Interviewer: What surface of the target does this binder cover?

Designer: A largely helical face of FliT, the Shewanella flagellar chaperone for FliD, where hydrophobic side chains lie among polar and charged ones. The 66-residue minibinder lays its first helix along it, with a little help from the second. All structures here are computed, so every binding effect is a prediction, not a measurement.

Interviewer: The target sequence is: MDTNLETTNAKIEDLLNQIEQTAAENDDSDKLVLLLLDSIRERQISIDSMINDAVDDTFAPSLSKQLKLTESFSRRASQIMSHRQNLLNLKRTHQRQVKVYQNIDANR

The starting binder is: MSLKERLRKEEARFRYYVVYDFLNLRRARRAAAGPGALGPEAEAEQLELEEELEEELEELEEELAQ

In silico complex, binder last:
């Protein structure tokens, strides 16, 4: 069990919850997203360590657990982005950028 | 794709969405607020952060396009 990873996962859950409750034009939103980015970087370091330490199939459940959690985080982040952009009426200004990112998801 | 590769790619996707959201919203706020809304030290710090994240976004776009 990696207590740093579990602590970081809890921080990310909490930050995503707070961002979901914060208006996009609020200055606190920027601070929350920066904290989220720091926590994601911290998590990536732990995940990279897990991947490098996974020398056989006994690590597969742990990696699979983190993959499913990351997929959940990604879906929440994508939904937050779409909702906040719609609220700020940004889609007409950045419509091409959104289409590029949608195509990346569609290639899955 | 292996479990390890799937995990790495999904980690990149997660970070990509968050970096994109931050830069997109900051650009929109700057456009609405107009030039000179911050003092010169605060503006320089924000531009430096944005440059770092824009560079990271390009790296992530390349990684995810593979």
């Amino acid at each position: 069990m990696d207590t740093n990873l579990e602590t970081t996962n809890a921080k990310i859950e909490d930050l995503l919850n707070q961002i979901e409750q914060t208006a996009a034009e609020n200055d606190d939103s920027d601070k929350l997203v920066l904290l989220l980015l720091d926590s994601i970087r911290e998590r990536q370091i732990s995940i990279d360590s897990m991947i490098n330490d996974a020398v056989d199939d006994t690590f597969a459940p742990s990696l699979s657990k983190q993959l499913k959690l990351t997929e959940s985080f990604s879906r929440r982040a994508s939904q937050i982005m779409s909702h906040r952009q719609n609220l700020l009426n940004l889609k007409r200004t950045h419509q091409r950028q959104v289409k590029v990112y949608q195509n990346i998801d569609a290639n899955r | 794709m292996s479990l390890k590769e799937r995990l790495r790619k999904e980690e990149a996707r997660f970070r990509y969405y968050v970096v994109y959201d931050f830069l997109n919203l900051r650009r929109a706020r700057r456009a609405a607020a107009g030039p000179g809304a911050l003092g010169p030290e605060a503006e320089a710090e924000q531009l430096e952060l944005e440059e770092e994240l824009e560079e990271e976004l390009e790296e992530l776009e390349e990684e995810l396009a593979q």

Is isoleucine in place of the binder's Tyr17 neutral as far as binding goes?

Designer: No, it's predicted to be beneficial, and it gives us a new working design. On the first helix, tyrosine lies against target Ala77, Ser78 and Met81; isoleucine trades Met81 for Ser74. A side chain without the bulky ring may fit this patch more easily.

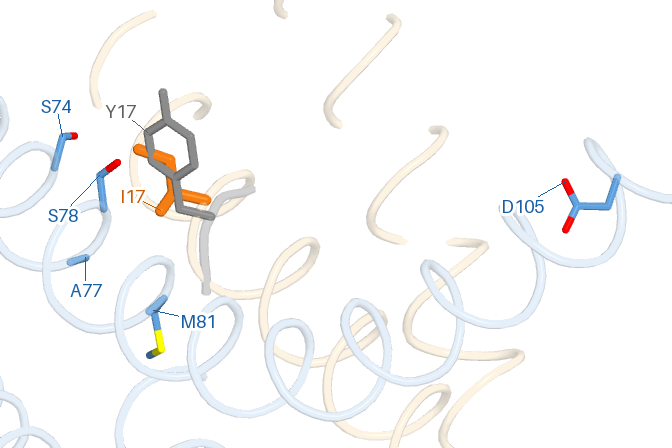
Isoleucine in place of Tyr17 near target Ser74, Ala77, Ser78 and Met81, with the old side chain gray, the new orange and target residues blue. Here and below, any dashes link polar atoms that lie close in one sampled model; the text counts only contacts that most of the models share.

Interviewer: Are valine in place of Glu10 and leucine in place of Glu11, together, expected to enhance or reduce affinity?

Designer: They're expected to do neither, so both glutamates stay. Valine keeps the contacts with target Leu67, Thr70 and Glu71 but loses a hydrogen bond to Ser74. Leucine gives up a salt bridge to target Arg43 and a hydrogen bond to Thr70. Removing a negative charge beside Glu71 may offset some of that.

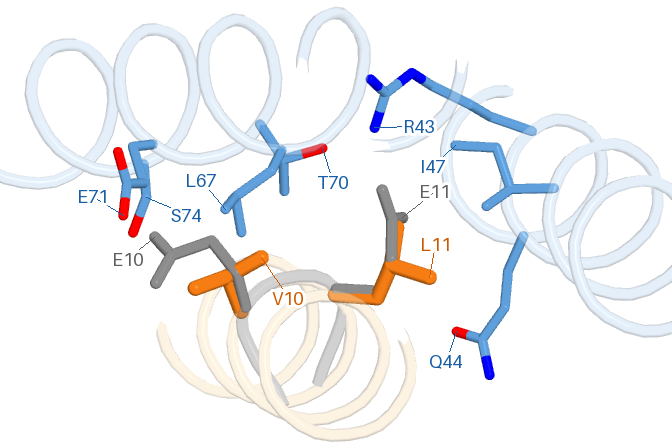
Valine in place of Glu10 and leucine in place of Glu11, near target Arg43, Thr70 and Glu71.

Interviewer: So if I introduce only leucine in place of Glu11, does binding go down?

Designer: No, predicted binding holds steady, and the substitution isn't kept. The bonds to target Arg43 and Thr70 disappear again, leaving leucine against Ile47. Burying a charge is costly, so those bonds may bring little net benefit.

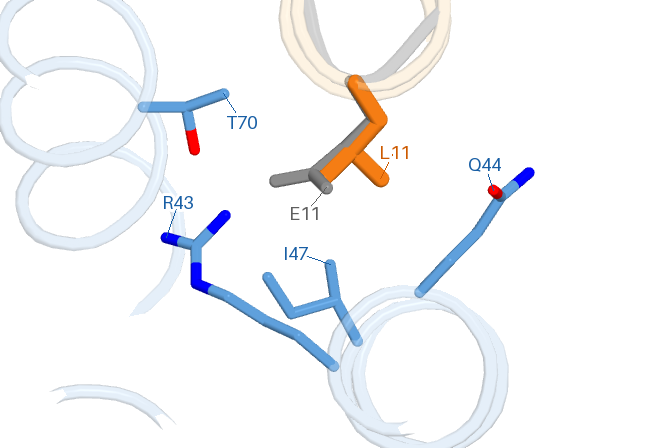
Leucine in place of Glu11, near target Arg43, Gln44, Ile47 and Thr70.

Interviewer: Is glutamine in place of Glu11, with tyrosine in place of Phe22, a neutral change?

Designer: No, it's modelled as beneficial, and both join the working design. Glutamine leaves target Ile47 and Thr70, and swaps the salt bridge for hydrogen bonds to Arg43 and the Ile40 backbone. Its amide can donate as well as accept, which may suit that pair. Tyrosine retains target Val33 and Leu34 but loses Asp30. This step can't apportion the credit.

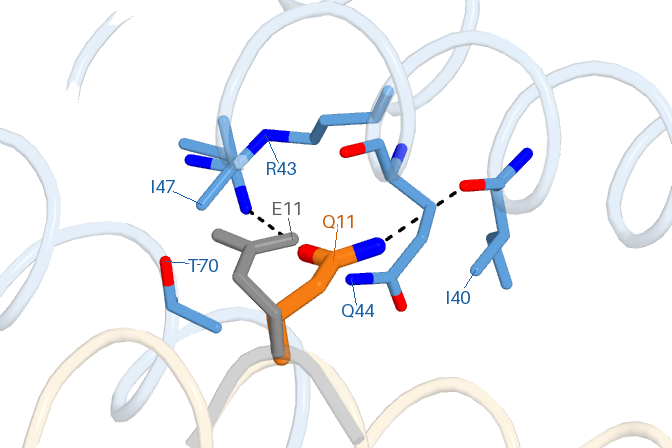
Glutamine in place of Glu11, near target Ile40, Arg43 and Gln44.

Interviewer: Is isoleucine in place of Leu25 expected to be affinity-enhancing or affinity-reducing?

Designer: Expected to be neither, so leucine stays. Late in the first helix, it rests against target Asp30, whereas isoleucine only grazes Asp30, Arg84, Gln85 and Leu90. Moving the side chain's branch seems to secure no firm hold here.

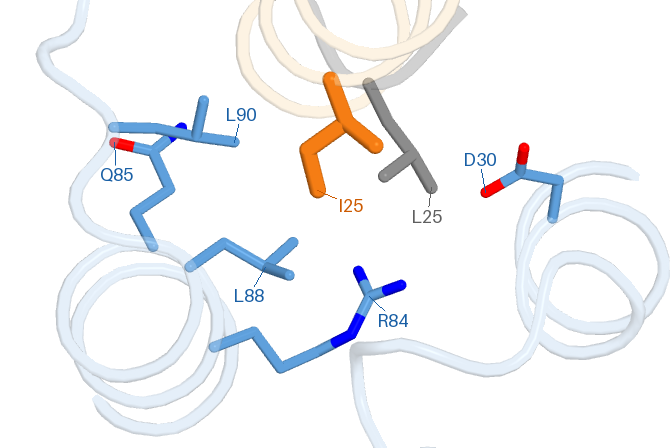
Isoleucine in place of Leu25, near target Asp30, Arg84, Gln85 and Leu90.

Interviewer: If I put tyrosine in place of Arg6, does binding drop?

Designer: No, it's predicted to hold, and arginine remains. Both lean on target Leu67 from early in the first helix, suggesting that arginine's hydrocarbon stem serves as well as a ring.

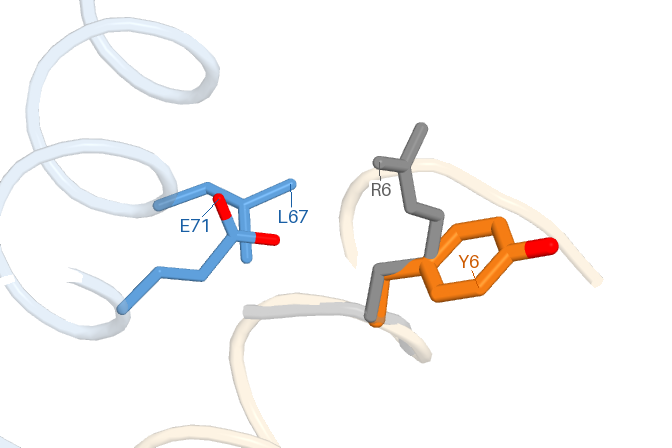
Tyrosine in place of Arg6, beside target Leu67 and Glu71.

Interviewer: Is it neutral to have asparagine in place of Arg15 and phenylalanine in place of Asn24?

Designer: No, the pair is computed to be detrimental and is dropped. Asparagine still meets target Ile40 and removes a like charge near Arg41, while phenylalanine firms up a faint contact with target Gln85. Those contacts don't explain the decline, and this step alone can't assign blame.

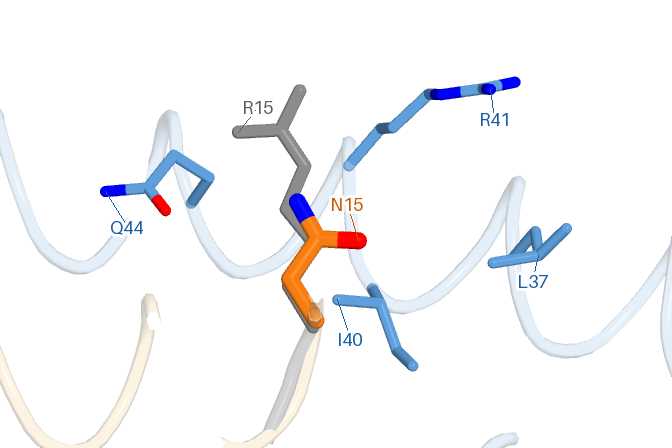
Asparagine in place of Arg15, near target Leu37, Ile40 and Arg41.

Interviewer: Would glutamine in place of Glu10, plus isoleucine in place of Leu25, raise or lower expected affinity?

Designer: Neither is expected, so the working design stands. Glutamine preserves the hydrogen bond to target Ser74 without a negative charge beside Glu71. Binder position 25 shifts from target Asp30 to Arg84 and Leu88. Repulsion from Glu71 may therefore be a minor burden.

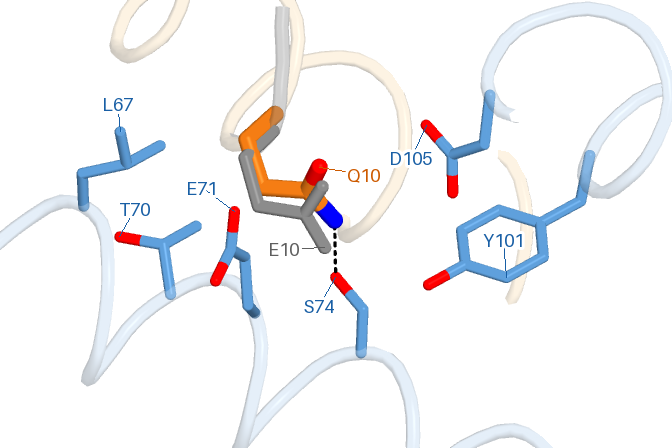
Glutamine in place of Glu10, near target Leu67, Thr70, Glu71 and Ser74.

Interviewer: So if I introduce arginine in place of Tyr20, does binding go down?

Designer: No, modelled binding stays level, and tyrosine is retained. It only brushes target Gln85, and arginine finds no lasting partner, so there is apparently little to lose.

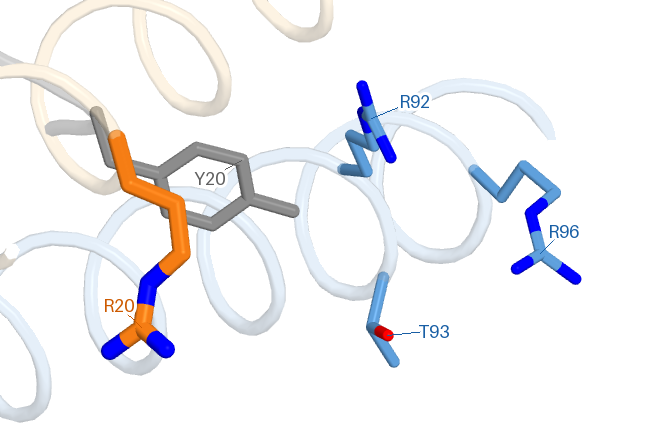
Arginine in place of Tyr20, with target Arg92, Thr93 and Arg96.

Interviewer: Is combining tyrosine in place of Arg6 with isoleucine in place of Leu25 neutral?

Designer: Yes, predicted neutral, and neither carries forward. Tyrosine takes over arginine's contact with target Leu67, and isoleucine meets target Leu88 instead of Asp30. That is a more natural partner for a hydrophobic side chain, yet no clear gain follows.

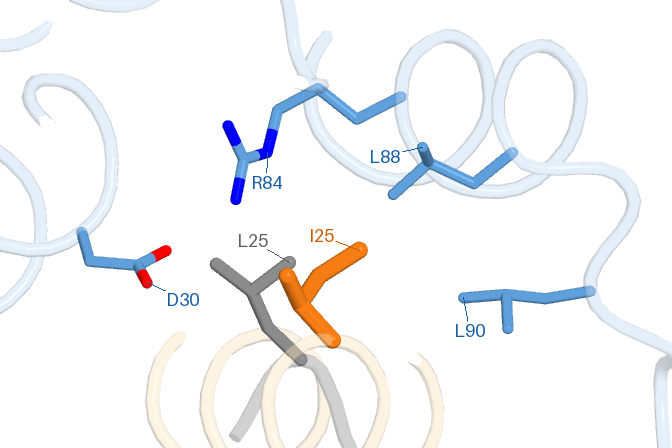
Isoleucine in place of Leu25, near target Asp30, Arg84 and Leu88.

Interviewer: Is phenylalanine in place of Asn24, alone, expected to enhance or reduce affinity?

Designer: Expected to do neither, so it's left out. The ring reaches target Gln85 and Arg92, where asparagine only skims Gln85, while binder Leu25 loses target Asp30. Since the ring is tolerated alone, the earlier decline probably involves replacing binder Arg15.

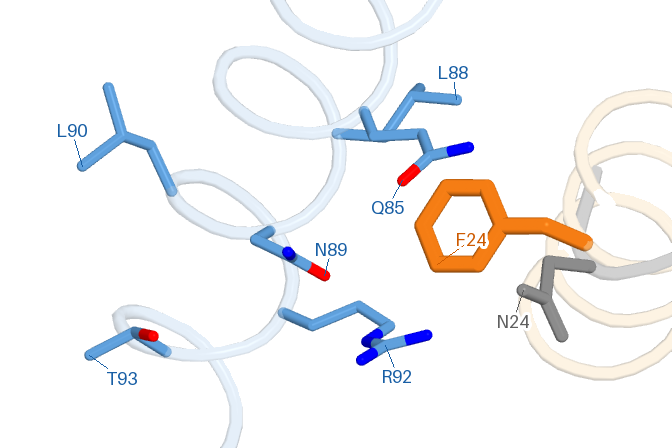
Phenylalanine in place of Asn24, near target Gln85, Leu88 and Arg92.

Interviewer: Does binding fall with phenylalanine in place of Glu61?

Designer: No, it's computed to stay about the same, and glutamate remains. Neither residue makes sustained contact with the target from this spot on the second helix, so the ring presumably has nothing to grip.

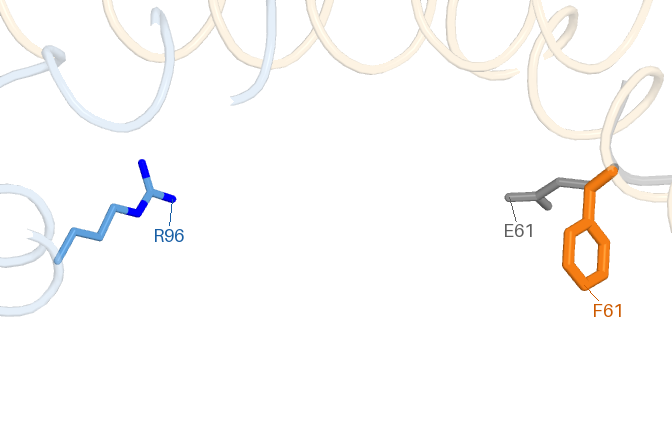
Phenylalanine in place of Glu61, with target Arg96.

Interviewer: Are glycine in place of Arg8 and lysine in place of Arg13 neutral together?

Designer: Yes, neutral in the prediction, and both arginines stay. Glycine gives up most of the contact with target Ile51, while lysine, like the arginine it replaces, only glances off target Ser74. Both positions look peripheral.

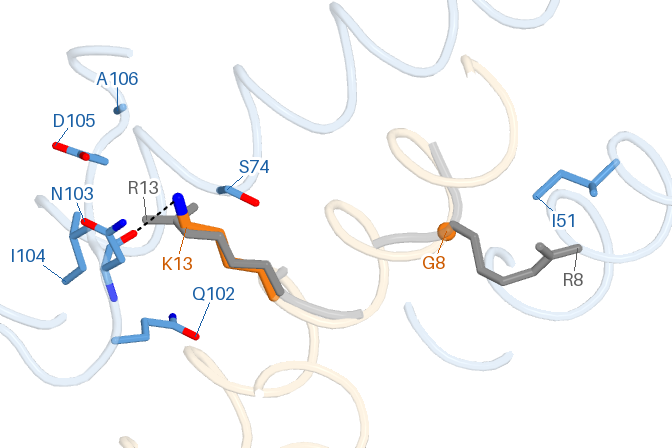
Glycine in place of Arg8 and lysine in place of Arg13, with target Ile51, Ser74, Ile104 and Asp105.

Interviewer: Is arginine in place of Phe14, with glutamate in place of Ala65, expected to be affinity-enhancing or affinity-reducing?

Designer: Expected to be strongly reducing, so both are discarded. Phenylalanine, midway along the first helix, sits in a hydrophobic pocket of target Ile12, Ile40, Phe73 and Ala77. Arginine lies against Thr70 and Ser74 instead, and binder Ile17 loses target Ser74 and Ala77. Binder position 65 has no stable contact either way, so vacating the pocket is the likelier cause, though it isn't isolated.

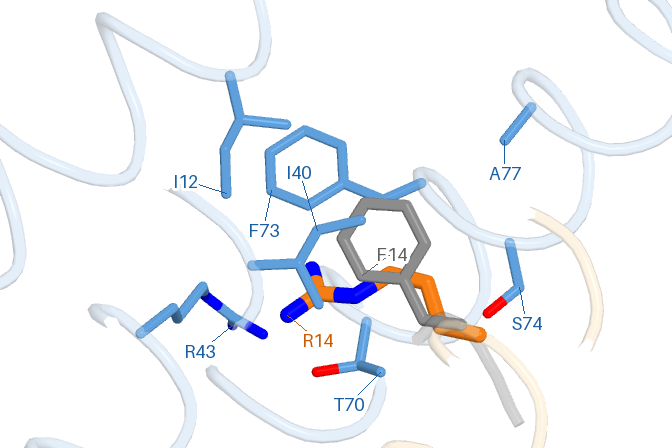
Arginine in place of Phe14, near target Ile12, Ile40, Thr70, Phe73 and Ala77.

Interviewer: If I introduce isoleucine in place of both Ala12 and Leu25, does binding go down?

Designer: No, predicted binding goes up, and both enter the working design. Binder position 25 moves from target Asp30 to Arg84, Gln85 and Leu88, while binder Tyr22 gains Asp30 and binder Arg29 gains target Asp27 and Ser29. Binder position 12 only grazes target Gln44, before and after. Ile25 brings no clear gain in earlier steps, so Ile12 may help, alone or in partnership, but its contacts don't show how.

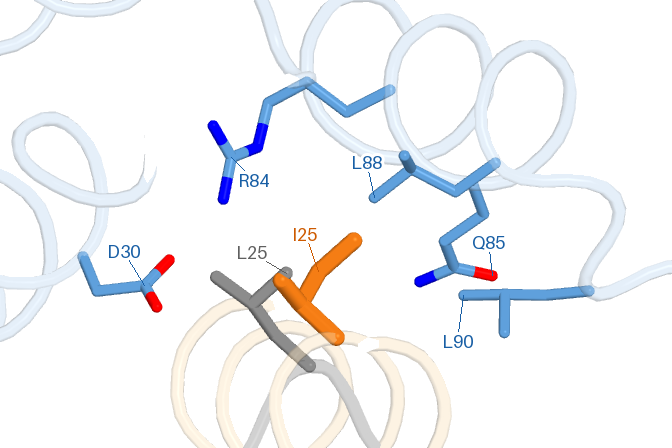
Isoleucine in place of Leu25, near target Asp30, Arg84, Gln85 and Leu88.

Interviewer: Is leucine in place of Arg6, with lysine in place of Ile17, a neutral change?

Designer: Yes, it's modelled as neutral, and neither is adopted. Leucine loosens the contact with target Leu67. Lysine exchanges isoleucine's contacts with target Ser74 and Ala77 for a hydrogen bond to Ser78, which may compensate. Binder Phe14 also shifts from target Ile12 and Ala77 toward Thr70 and Ser74, keeping Ile40 and Phe73.

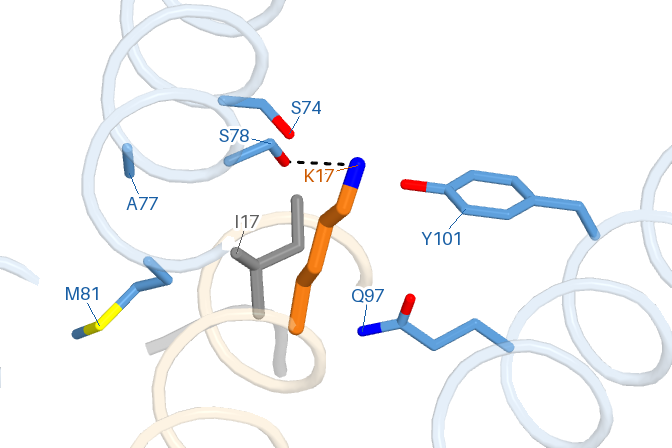
Lysine in place of Ile17, near target Ser74, Ala77, Ser78 and Met81.

Interviewer: Which design comes out best overall?

Designer: The one carrying Gln11, Ile12, Ile17, Tyr22 and Ile25, which is predicted to be far better than the start: MSLKERLRKEQIRFRYIVVYDYLNIRRARRAAAGPGALGPEAEAEQLELEEELEEELEELEEELAQ

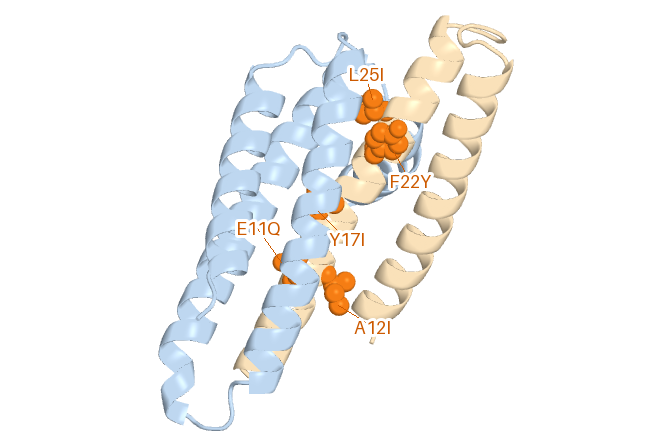
The final complex, with the target pale blue, the binder pale orange and side chains that differ from the start as orange spheres.

Interviewer: What does this target want from a binder?

Designer: The predictions favor a helix with a hydrophobic stripe. Binder Leu3 and Leu7 cover the region around target Leu63, binder Phe14 fills the pocket by target Phe73, and binder Val18 and Val19 meet target Leu37. Salt bridges flank it, from binder Asp21 to target Arg84, Arg26 and Arg29 to Asp30, and Glu56 to Arg41. Of these binder positions only 14 is varied, so the rest are inferred from contacts.

They also favor isoleucine over tyrosine at binder position 17, a hydrogen-bonding glutamine at 11 together with tyrosine at 22, and isoleucines paired at 12 and 25. They caution against a charge at 14 or shortening Arg15 to asparagine, though both warnings come from paired substitutions. Adding aromatic rings at 6, 24 or 61 offers no clear predicted gain.